# Substitutions at a nanobody interface with bacterial ribonuclease H

The nanobody covered two helices of bacterial ribonuclease H, an adjoining strand and nearby loops, a surface that mixes nonpolar side chains with histidine, lysine and arginine.

Target sequence: MKKIDVFTDGACKGNPGPGGWGVLLRMGPHEKEMSGRDPETTNNRMEMTAVIKALNALTEPCEVTLHTDSRYVIDGITKWVHGWKKKGWVNASKQPVRNADLWHDLIEAVARHRVQWEWVRGHSGHPENERVDQLASDAAQSAS

Starting nanobody: EVQLVESGGGLVQAGGSLRLSCVASGIDGELLWMAWYRQPPGNERDWVATIILDYPAYADSVKGRFTVSRDNAKNTLYLQMNSLEPEDTATYYCWDQIRQIWGQGTLVTVSS

The predicted pose of the binder on its target:
């Protein structure tokens, strides 16, 4: 399987508000950037969308190292979705799980890849994460 | 100690069927995100199927012929393989994504 590094970030002005997502795909010496915007969204939705878009852009199953500063994404896909599925997609307060639509999309997006989740502290001098932060922020700016 | 042990491999004629099992032992909890991979002789390990919770997914080469399933009461992952072709000949491996462990593999040989 091909090995690829994926860097993602989301940004949003307000909650809800104009948002953007950014992606850097790297396979050896080759890189590709992606971004998009949403005029009315949340930060967590943009973080999730970045990951979904990145994984769906891969044309074949890959070994993916996915770098994100979103604990929400990592904890959700590796821990919380089991409990949510078991309880019919409701949270502890018996309310519908927020972003269930994107959780289903993320489950579908990860299934064919062998994903290693790497949490990175935001704004800690990691050039790739700073690059995708800029992509997401620029997209959010343009969505106003 | 957490272990994954595959079984059910063997020699089968083309067009035949096999059911592979992967039994997990020494785990605390459930099998939440499990996959099957296969390694044809002299080749890299390729993805075959994944089950996350109850959502299955398949490689194009096996879609419609293979079915992945899970029995949490038995801590067992299954792969039902139908309409087997010589190109399906490989060592089949079980993978637990959450625990990051491989099984030992079980050999499937499909003869003409």
């Amino acid at each position: 399987m091909k090995k690829i590094d994926v860097f993602t970030d989301g940004a949003c002005k307000g909650n809800p508000g104009p948002g953007g997502w950014g992606v850097l795909l790297r396979m050896g010496p080759h890189e590709k950037e992606m971004s998009g915007r949403d005029p009315e969204t949340t930060n967590n939705r943009m973080e999730m969308t970045a990951v979904i878009k990145a994984l769906n852009a891969l044309t074949e199953p890959c070994e993916v190292t996915l770098h994100t500063d979103s604990r929400y994404v990592i904890d959700g896909i590796t821990k919380w979705v089991h409990g949510w599925k078991k309880k019919g997609w409701v949270n502890a307060s018996k309310q519908p799980v927020r972003n269930a639509d994107l959780w289903h999309d993320l489950i579908e997006a990860v299934a064919r890849h062998r994903v290693q989740w790497e949490w990175v502290r935001g704004h800690s001098g990691h050039p790739e994460n700073e690059r995708v932060d800029q992509l997401a922020s620029d997209a959010a700016q343009s969505a106003s | 100690e957490v272990q994954l042990v595959e079984s059910g491999g063997g020699l089968v004629q083309a067009g035949g069927s096999l059911r592979l099992s992967c039994v997990a032992s020494g785990i605390d909890g459930e099998l939440l995100w499990m996959a099957w991979y296969r390694q044809p002789p002299g080749n890299e390990r390729d993805w075959v199927a994944t089950i996350i919770l109850d959502y299955p997914a398949y490689a194009d080469s096996v879609k419609g012929r293979f079915t992945v399933s899970r029995d949490n009461a038995k801590n067992t992952l299954y792969l039902q393989m139908n309409s087997l072709e010589p190109e399906d000949t490989a060592t089949y491996y079980c993978w637990d994504q959450i625990r990051q462990i491989w099984g030992q593999g079980t050999l499937v040989t499909v003869s003409s």

All structures and binding changes described here were predicted computationally, and none was measured. Numbering is sequential along each chain and follows no antibody scheme. Each round modified the best design so far, termed the reference.

## Glu30Asp + Leu32Val + Tyr55Gly

In the binder's CDR1, Glu30 hydrogen-bonded to target His82 and formed a salt bridge with Lys86, while Leu32 rested against His82. In CDR2, Tyr55 contacted target Lys85, His104 and Ile107. The sequence containing these substitutions was predicted to bind more tightly and became the reference. Asp30 both hydrogen-bonded to and lay against His82, Val32 still touched that histidine, and Gly55 made no stable contact. The shorter acid may have fitted better, offsetting the lost tyrosine contacts.

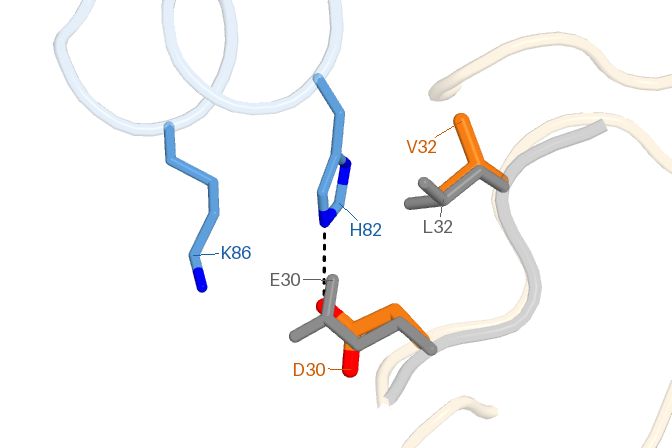
Glu30Asp and Leu32Val near target His82 and Lys86, with old side chains gray, new ones orange and target residues blue. Here and below, any dashes link polar atoms that lie close in one sampled model; a bond that most other predictions lack is treated as absent in the text.

## Thr50Ile + Asp54Tyr

In CDR2, Thr50 hydrogen-bonded to the backbone of target Ala111, and Asp54 grazed target Lys85. With this pair, the binder ended up with far worse predicted binding. It could not be placed reliably, although isoleucine's lack of a hydroxyl offered one possible cause.

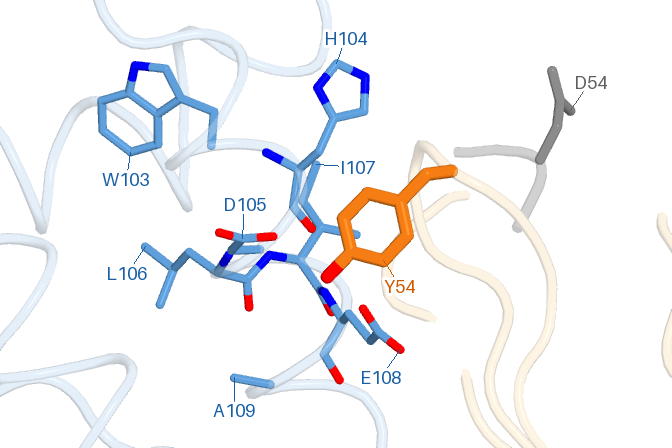
Asp54Tyr superimposed on the reference pose, beside target Trp103 through Ala109.

## Val32Asp + Trp33Ser + Asp54Ser

Binder Val32 touched target His82, Trp33 covered target Ile77 and Val110, and Asp54 lay near target Lys85. With three small polar replacements, modelled binding appeared greatly diminished. No dependable complex emerged, plausibly because serine could not cover the nonpolar patch as tryptophan had.

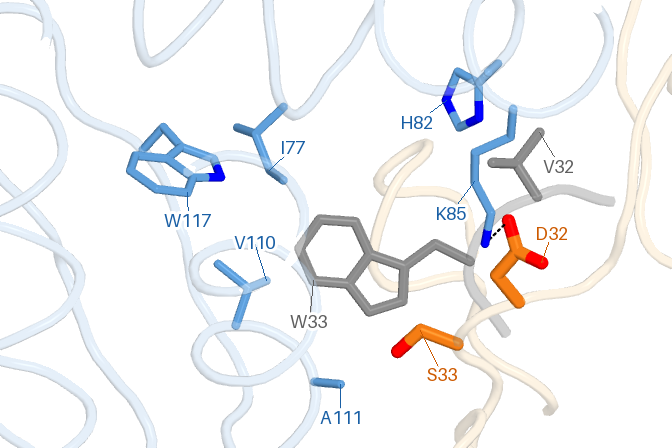
Trp33Ser and Val32Asp near target Ile77, His82, Val110 and Trp117.

## Ile52Val + Trp95Tyr

Ile52 in CDR2 contacted target Ile107 and Ala111, while Trp95 in CDR3 lay against target Arg114. The prediction judged this variant strongly detrimental. Val52 reached only Ile107, and Tyr95 stayed against Arg114, adding a hydrogen bond. That bond apparently could not compensate for the smaller side chains.

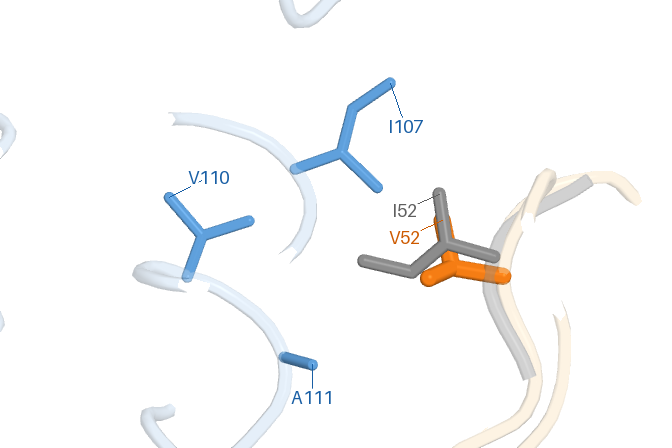
Ile52Val beside target Ile107, Val110 and Ala111.

## Asp30Leu + Trp95Gln

Binder Asp30 hydrogen-bonded to target His82, and Trp95 covered target Arg114. The sequence carrying both substitutions was predicted to bind far more loosely. Its placement was uncertain, but losing either the carboxylate or the aromatic face against arginine could have contributed.

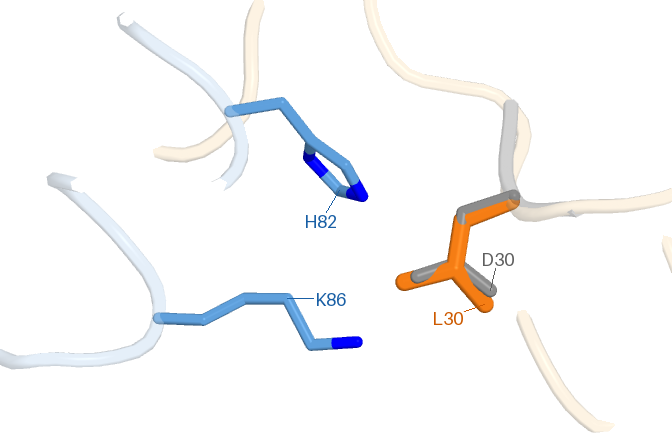
Asp30Leu superimposed on the reference pose, near target His82 and Lys86.

## Leu53Ala + Gln100Asn

Leu53 in CDR2 sat among target Val81, His82 and Lys85, whereas Gln100 in CDR3 only brushed target Val115. With both shortened, the binder was expected to bind much worse. No reliable arrangement was found; Leu53, with more contact to lose, seemed the likelier cause.

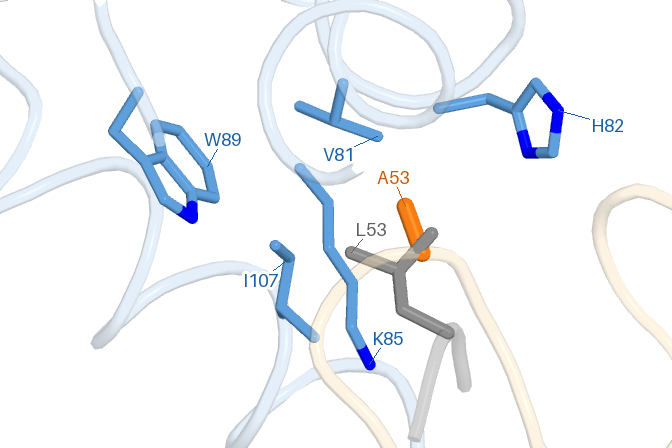
Leu53Ala among target Val81, His82 and Lys85.

## Asp30Gln + Trp95Tyr

This round again replaced binder Asp30, the partner of target His82, and Trp95, that of target Arg114. In the presence of these substitutions, computed binding appeared sharply reduced. The binder shifted, leaving Gln30 scarcely touching His82, while Tyr95 lay against Arg114 and hydrogen-bonded to it. The weakened histidine contact or the smaller ring may have been responsible.

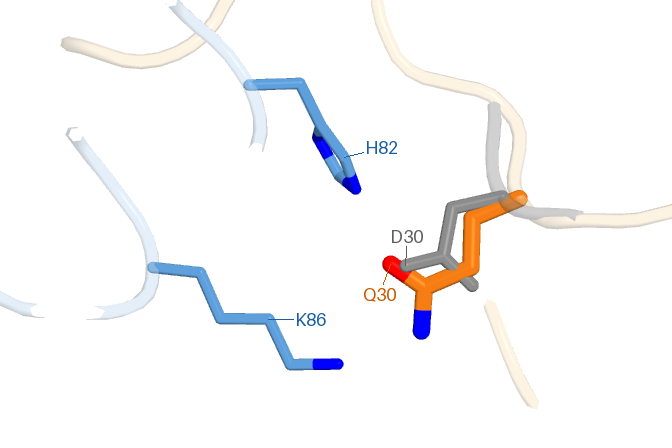
Asp30Gln beside target His82 and Lys86.

## Thr50Ser + Ile98Trp

Binder Thr50 both touched and hydrogen-bonded to target Ala111, and Ile98 in CDR3 rested on target Thr78. The computed verdict was strongly unfavorable, with no trustworthy pose. Serine retains a hydroxyl, so the missing methyl group or crowding by tryptophan may have mattered.

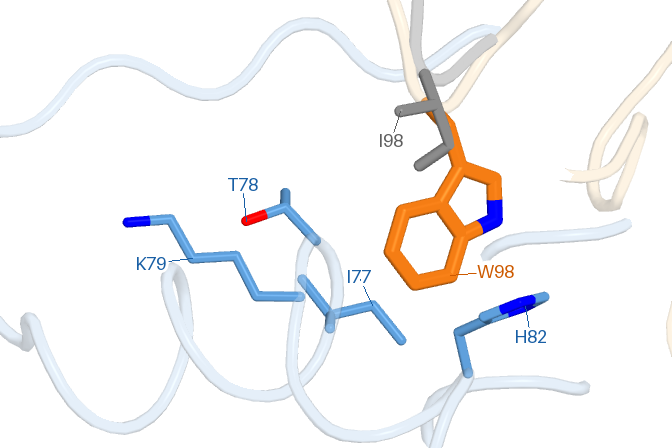
Ile98Trp near target Ile77, Thr78, Lys79 and His82.

## Gly55Tyr + Ile98Leu

Binder Gly55 had no stable partner, while Ile98 touched target Thr78. The sequence containing this pair bound more tightly in the prediction and became the reference. The restored Tyr55 lay against target Lys85 and Ile107 and hydrogen-bonded to Trp89 and His104, while Leu98 kept the Thr78 contact. The tyrosine probably helped, suggesting that the first round had gained despite its removal.

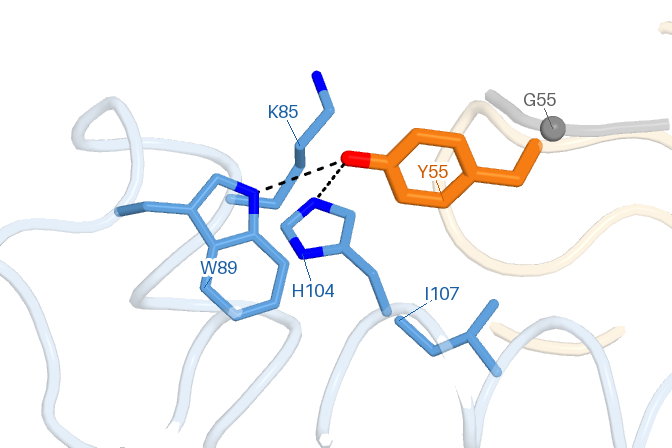
Gly55Tyr among target Lys85, Trp89, His104 and Ile107.

## Asp54Glu + Tyr55Leu + Trp95Phe

Binder Asp54 now formed a salt bridge with target Lys85, Tyr55 spanned both target helices, and Trp95 covered target Arg114. This combination left the binder with far worse predicted binding. Glu54 touched Lys85 without the bridge, Leu55 retained only target Ile107, and Phe95 remained on Arg114. Binder Asp30 also lost its hydrogen bond to target His82, so several small losses may have accumulated.

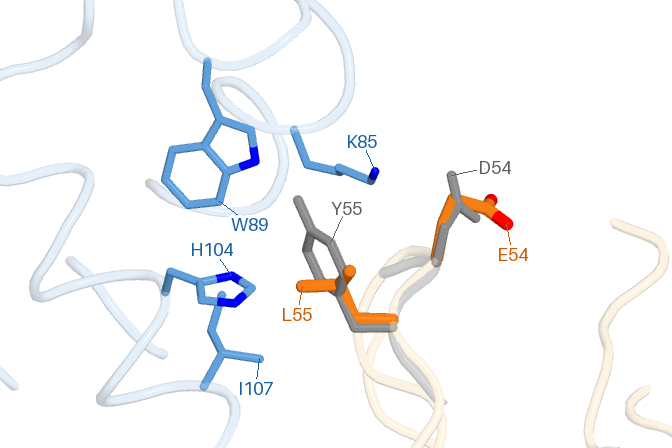
Tyr55Leu and Asp54Glu near target Lys85, Trp89, His104 and Ile107.

## Leu53Met + Tyr55Asn

Binder Leu53 contacted target Val81, His82 and Lys85, and Tyr55 reached target Lys85, Trp89, His104 and Ile107. With both replaced, modelled binding appeared greatly diminished. Met53 exchanged Val81 for Ile107, and Asn55 merely skimmed target Ile107 and Glu108, which suggested poorer packing across the helices.

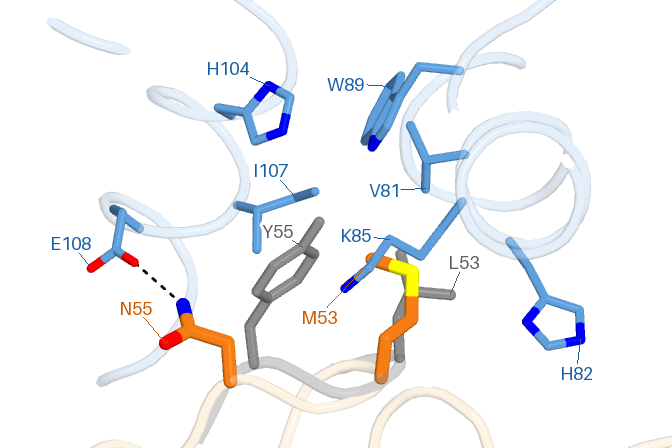
Leu53Met and Tyr55Asn near target Val81, Lys85, Ile107 and Glu108.

## Val32Tyr + Leu53Glu + Gln97Met

Binder Val32 and Leu53 shared target His82, while Gln97 in CDR3 hydrogen-bonded to the backbone of target Val115. The variant was predicted to be strongly detrimental. Tyr32 touched target Thr78 and His82 and bonded to the Ile77 backbone. Glu53 bonded to His82 but left target Val81, and Met97 touched Val115 without a hydrogen bond. Elsewhere, binder Ala57 replaced Trp47 on target Ala111, and binder Trp102 lost target Arg114. The losses apparently outweighed the new contacts.

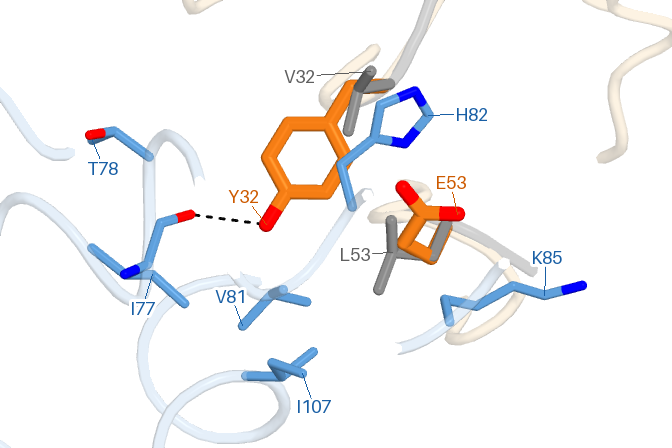
Leu53Glu and Val32Tyr near target Ile77, Thr78, Val81 and His82.

## Leu53Ala + Tyr55Thr

Binder Leu53 and Tyr55 flanked target Lys85, also reaching Val81 and Ile107, respectively. The sequence with these smaller residues was predicted to bind far more loosely. Ala53 touched only Lys85, Thr55 hydrogen-bonded to it, and binder Asp54 lost its salt bridge. The loop probably covered too little nonpolar surface.

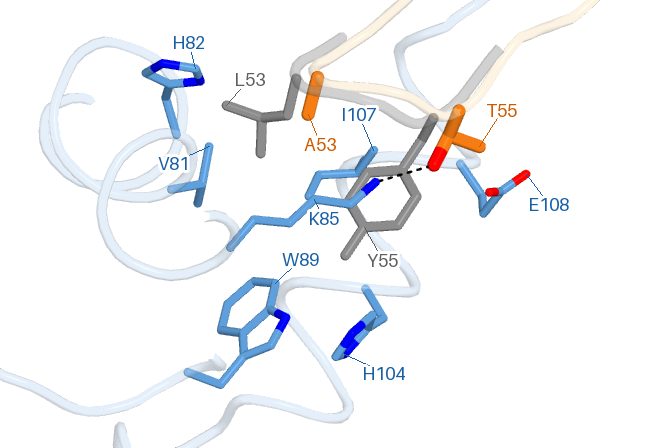
Tyr55Thr and Leu53Ala near target Val81, Lys85, His104 and Ile107.

## Thr50Ser + Leu53Met

Binder Thr50 engaged target Ala111, and Leu53 the helix bearing target Val81. After these conservative changes, the binder ended up binding far worse in the model. No reliable structure explained this, although both substitutions removed branching that may have aided the fit.

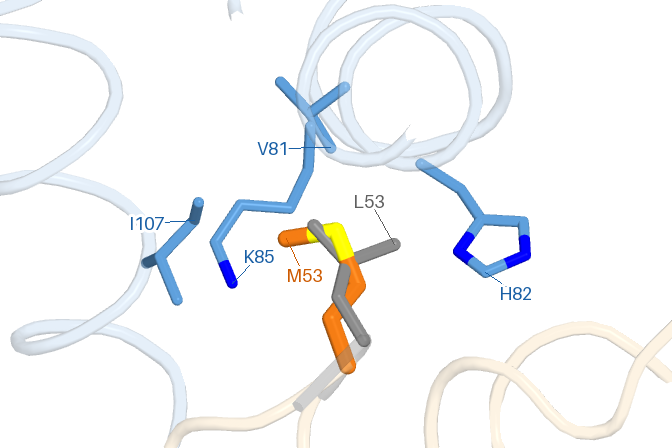
Leu53Met beside target Val81, His82, Lys85 and Ile107.

## Leu53Glu + Leu98Thr

Binder Leu53 lay on target Val81, His82 and Lys85, and Leu98 on target Thr78. In the presence of the polar replacements, predicted binding appeared much weaker. Glu53 hydrogen-bonded to His82 but lost Val81, Thr98 made no lasting contact, and binder Trp47 left target Ala111. Even beside a lysine, negative charge seemed a poor exchange for nonpolar packing.

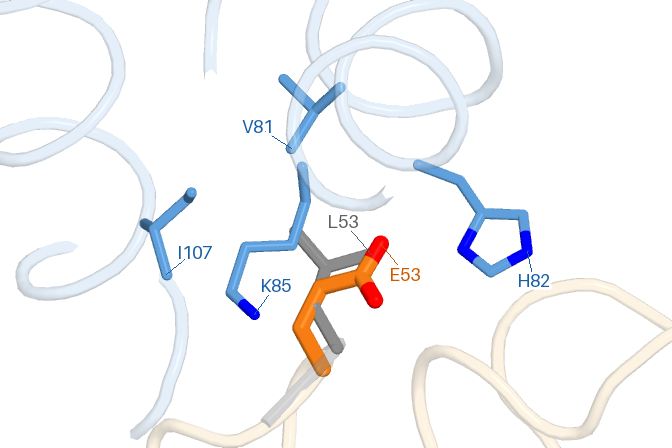
Leu53Glu beside target Val81, His82, Lys85 and Ile107.

## Val32Phe + Pro56Lys

Binder Val32 touched only target His82, and Pro56 in CDR2 had no stable contact. The prediction judged the variant beneficial, and it became the reference. Phe32 spread over target Thr78, Val81 and His82, while Lys56 found no steady partner. Binder Tyr55 gained target Glu108 and Ala111 but lost Lys85 and its His104 hydrogen bond. Broader coverage by phenylalanine was the likeliest explanation, although Lys56 may have altered the loop.

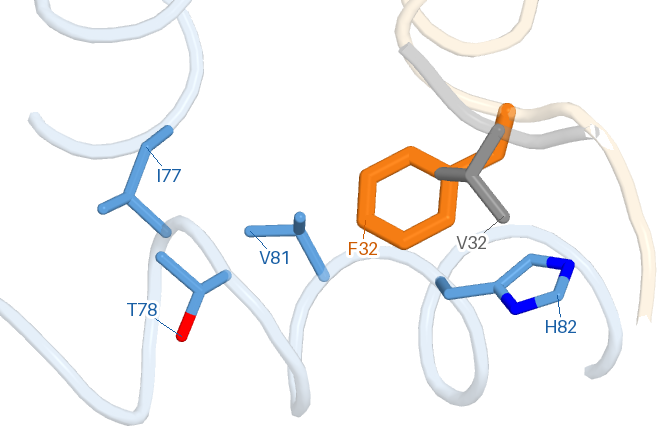
Val32Phe near target Ile77, Thr78, Val81 and His82.

## Glu30Asp + Leu32Phe + Pro56Lys + Ile98Leu

The best design carried these four net substitutions. Its interface was modelled with confidence, and its predicted binding was far better than that of the starting nanobody.

Final sequence: EVQLVESGGGLVQAGGSLRLSCVASGIDGDLFWMAWYRQPPGNERDWVATIILDYKAYADSVKGRFTVSRDNAKNTLYLQMNSLEPEDTATYYCWDQLRQIWGQGTLVTVSS

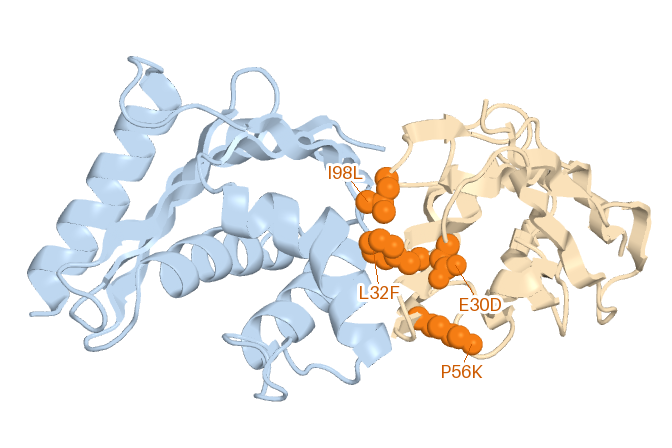
The final complex, with the target pale blue, the binder pale orange and side chains that differ from the start as orange spheres.

Because no substitution was tested alone, preferences at single positions remained inferences. On the target helices, the predictions favored broad nonpolar coverage: binder Phe32 and Leu53 around target Val81 and His82, Trp33 over target Ile77 and Val110, Ile52 and Tyr55 against target Ile107, and Leu98 on target Thr78. Short acids at binder positions 30 and 54 complemented target Lys86 and Lys85. Binder Trp95 supplied a large ring against target Arg114, while Thr50 and Gln97 hydrogen-bonded to the target backbone.

The predictions disfavored every variant that replaced binder Thr50, Leu53, Asp54 or Trp95, even conservatively. They favored keeping those residues, retaining a medium-sized aliphatic side chain at position 98, and avoiding new hydrogen bonds that came at the expense of nonpolar contact.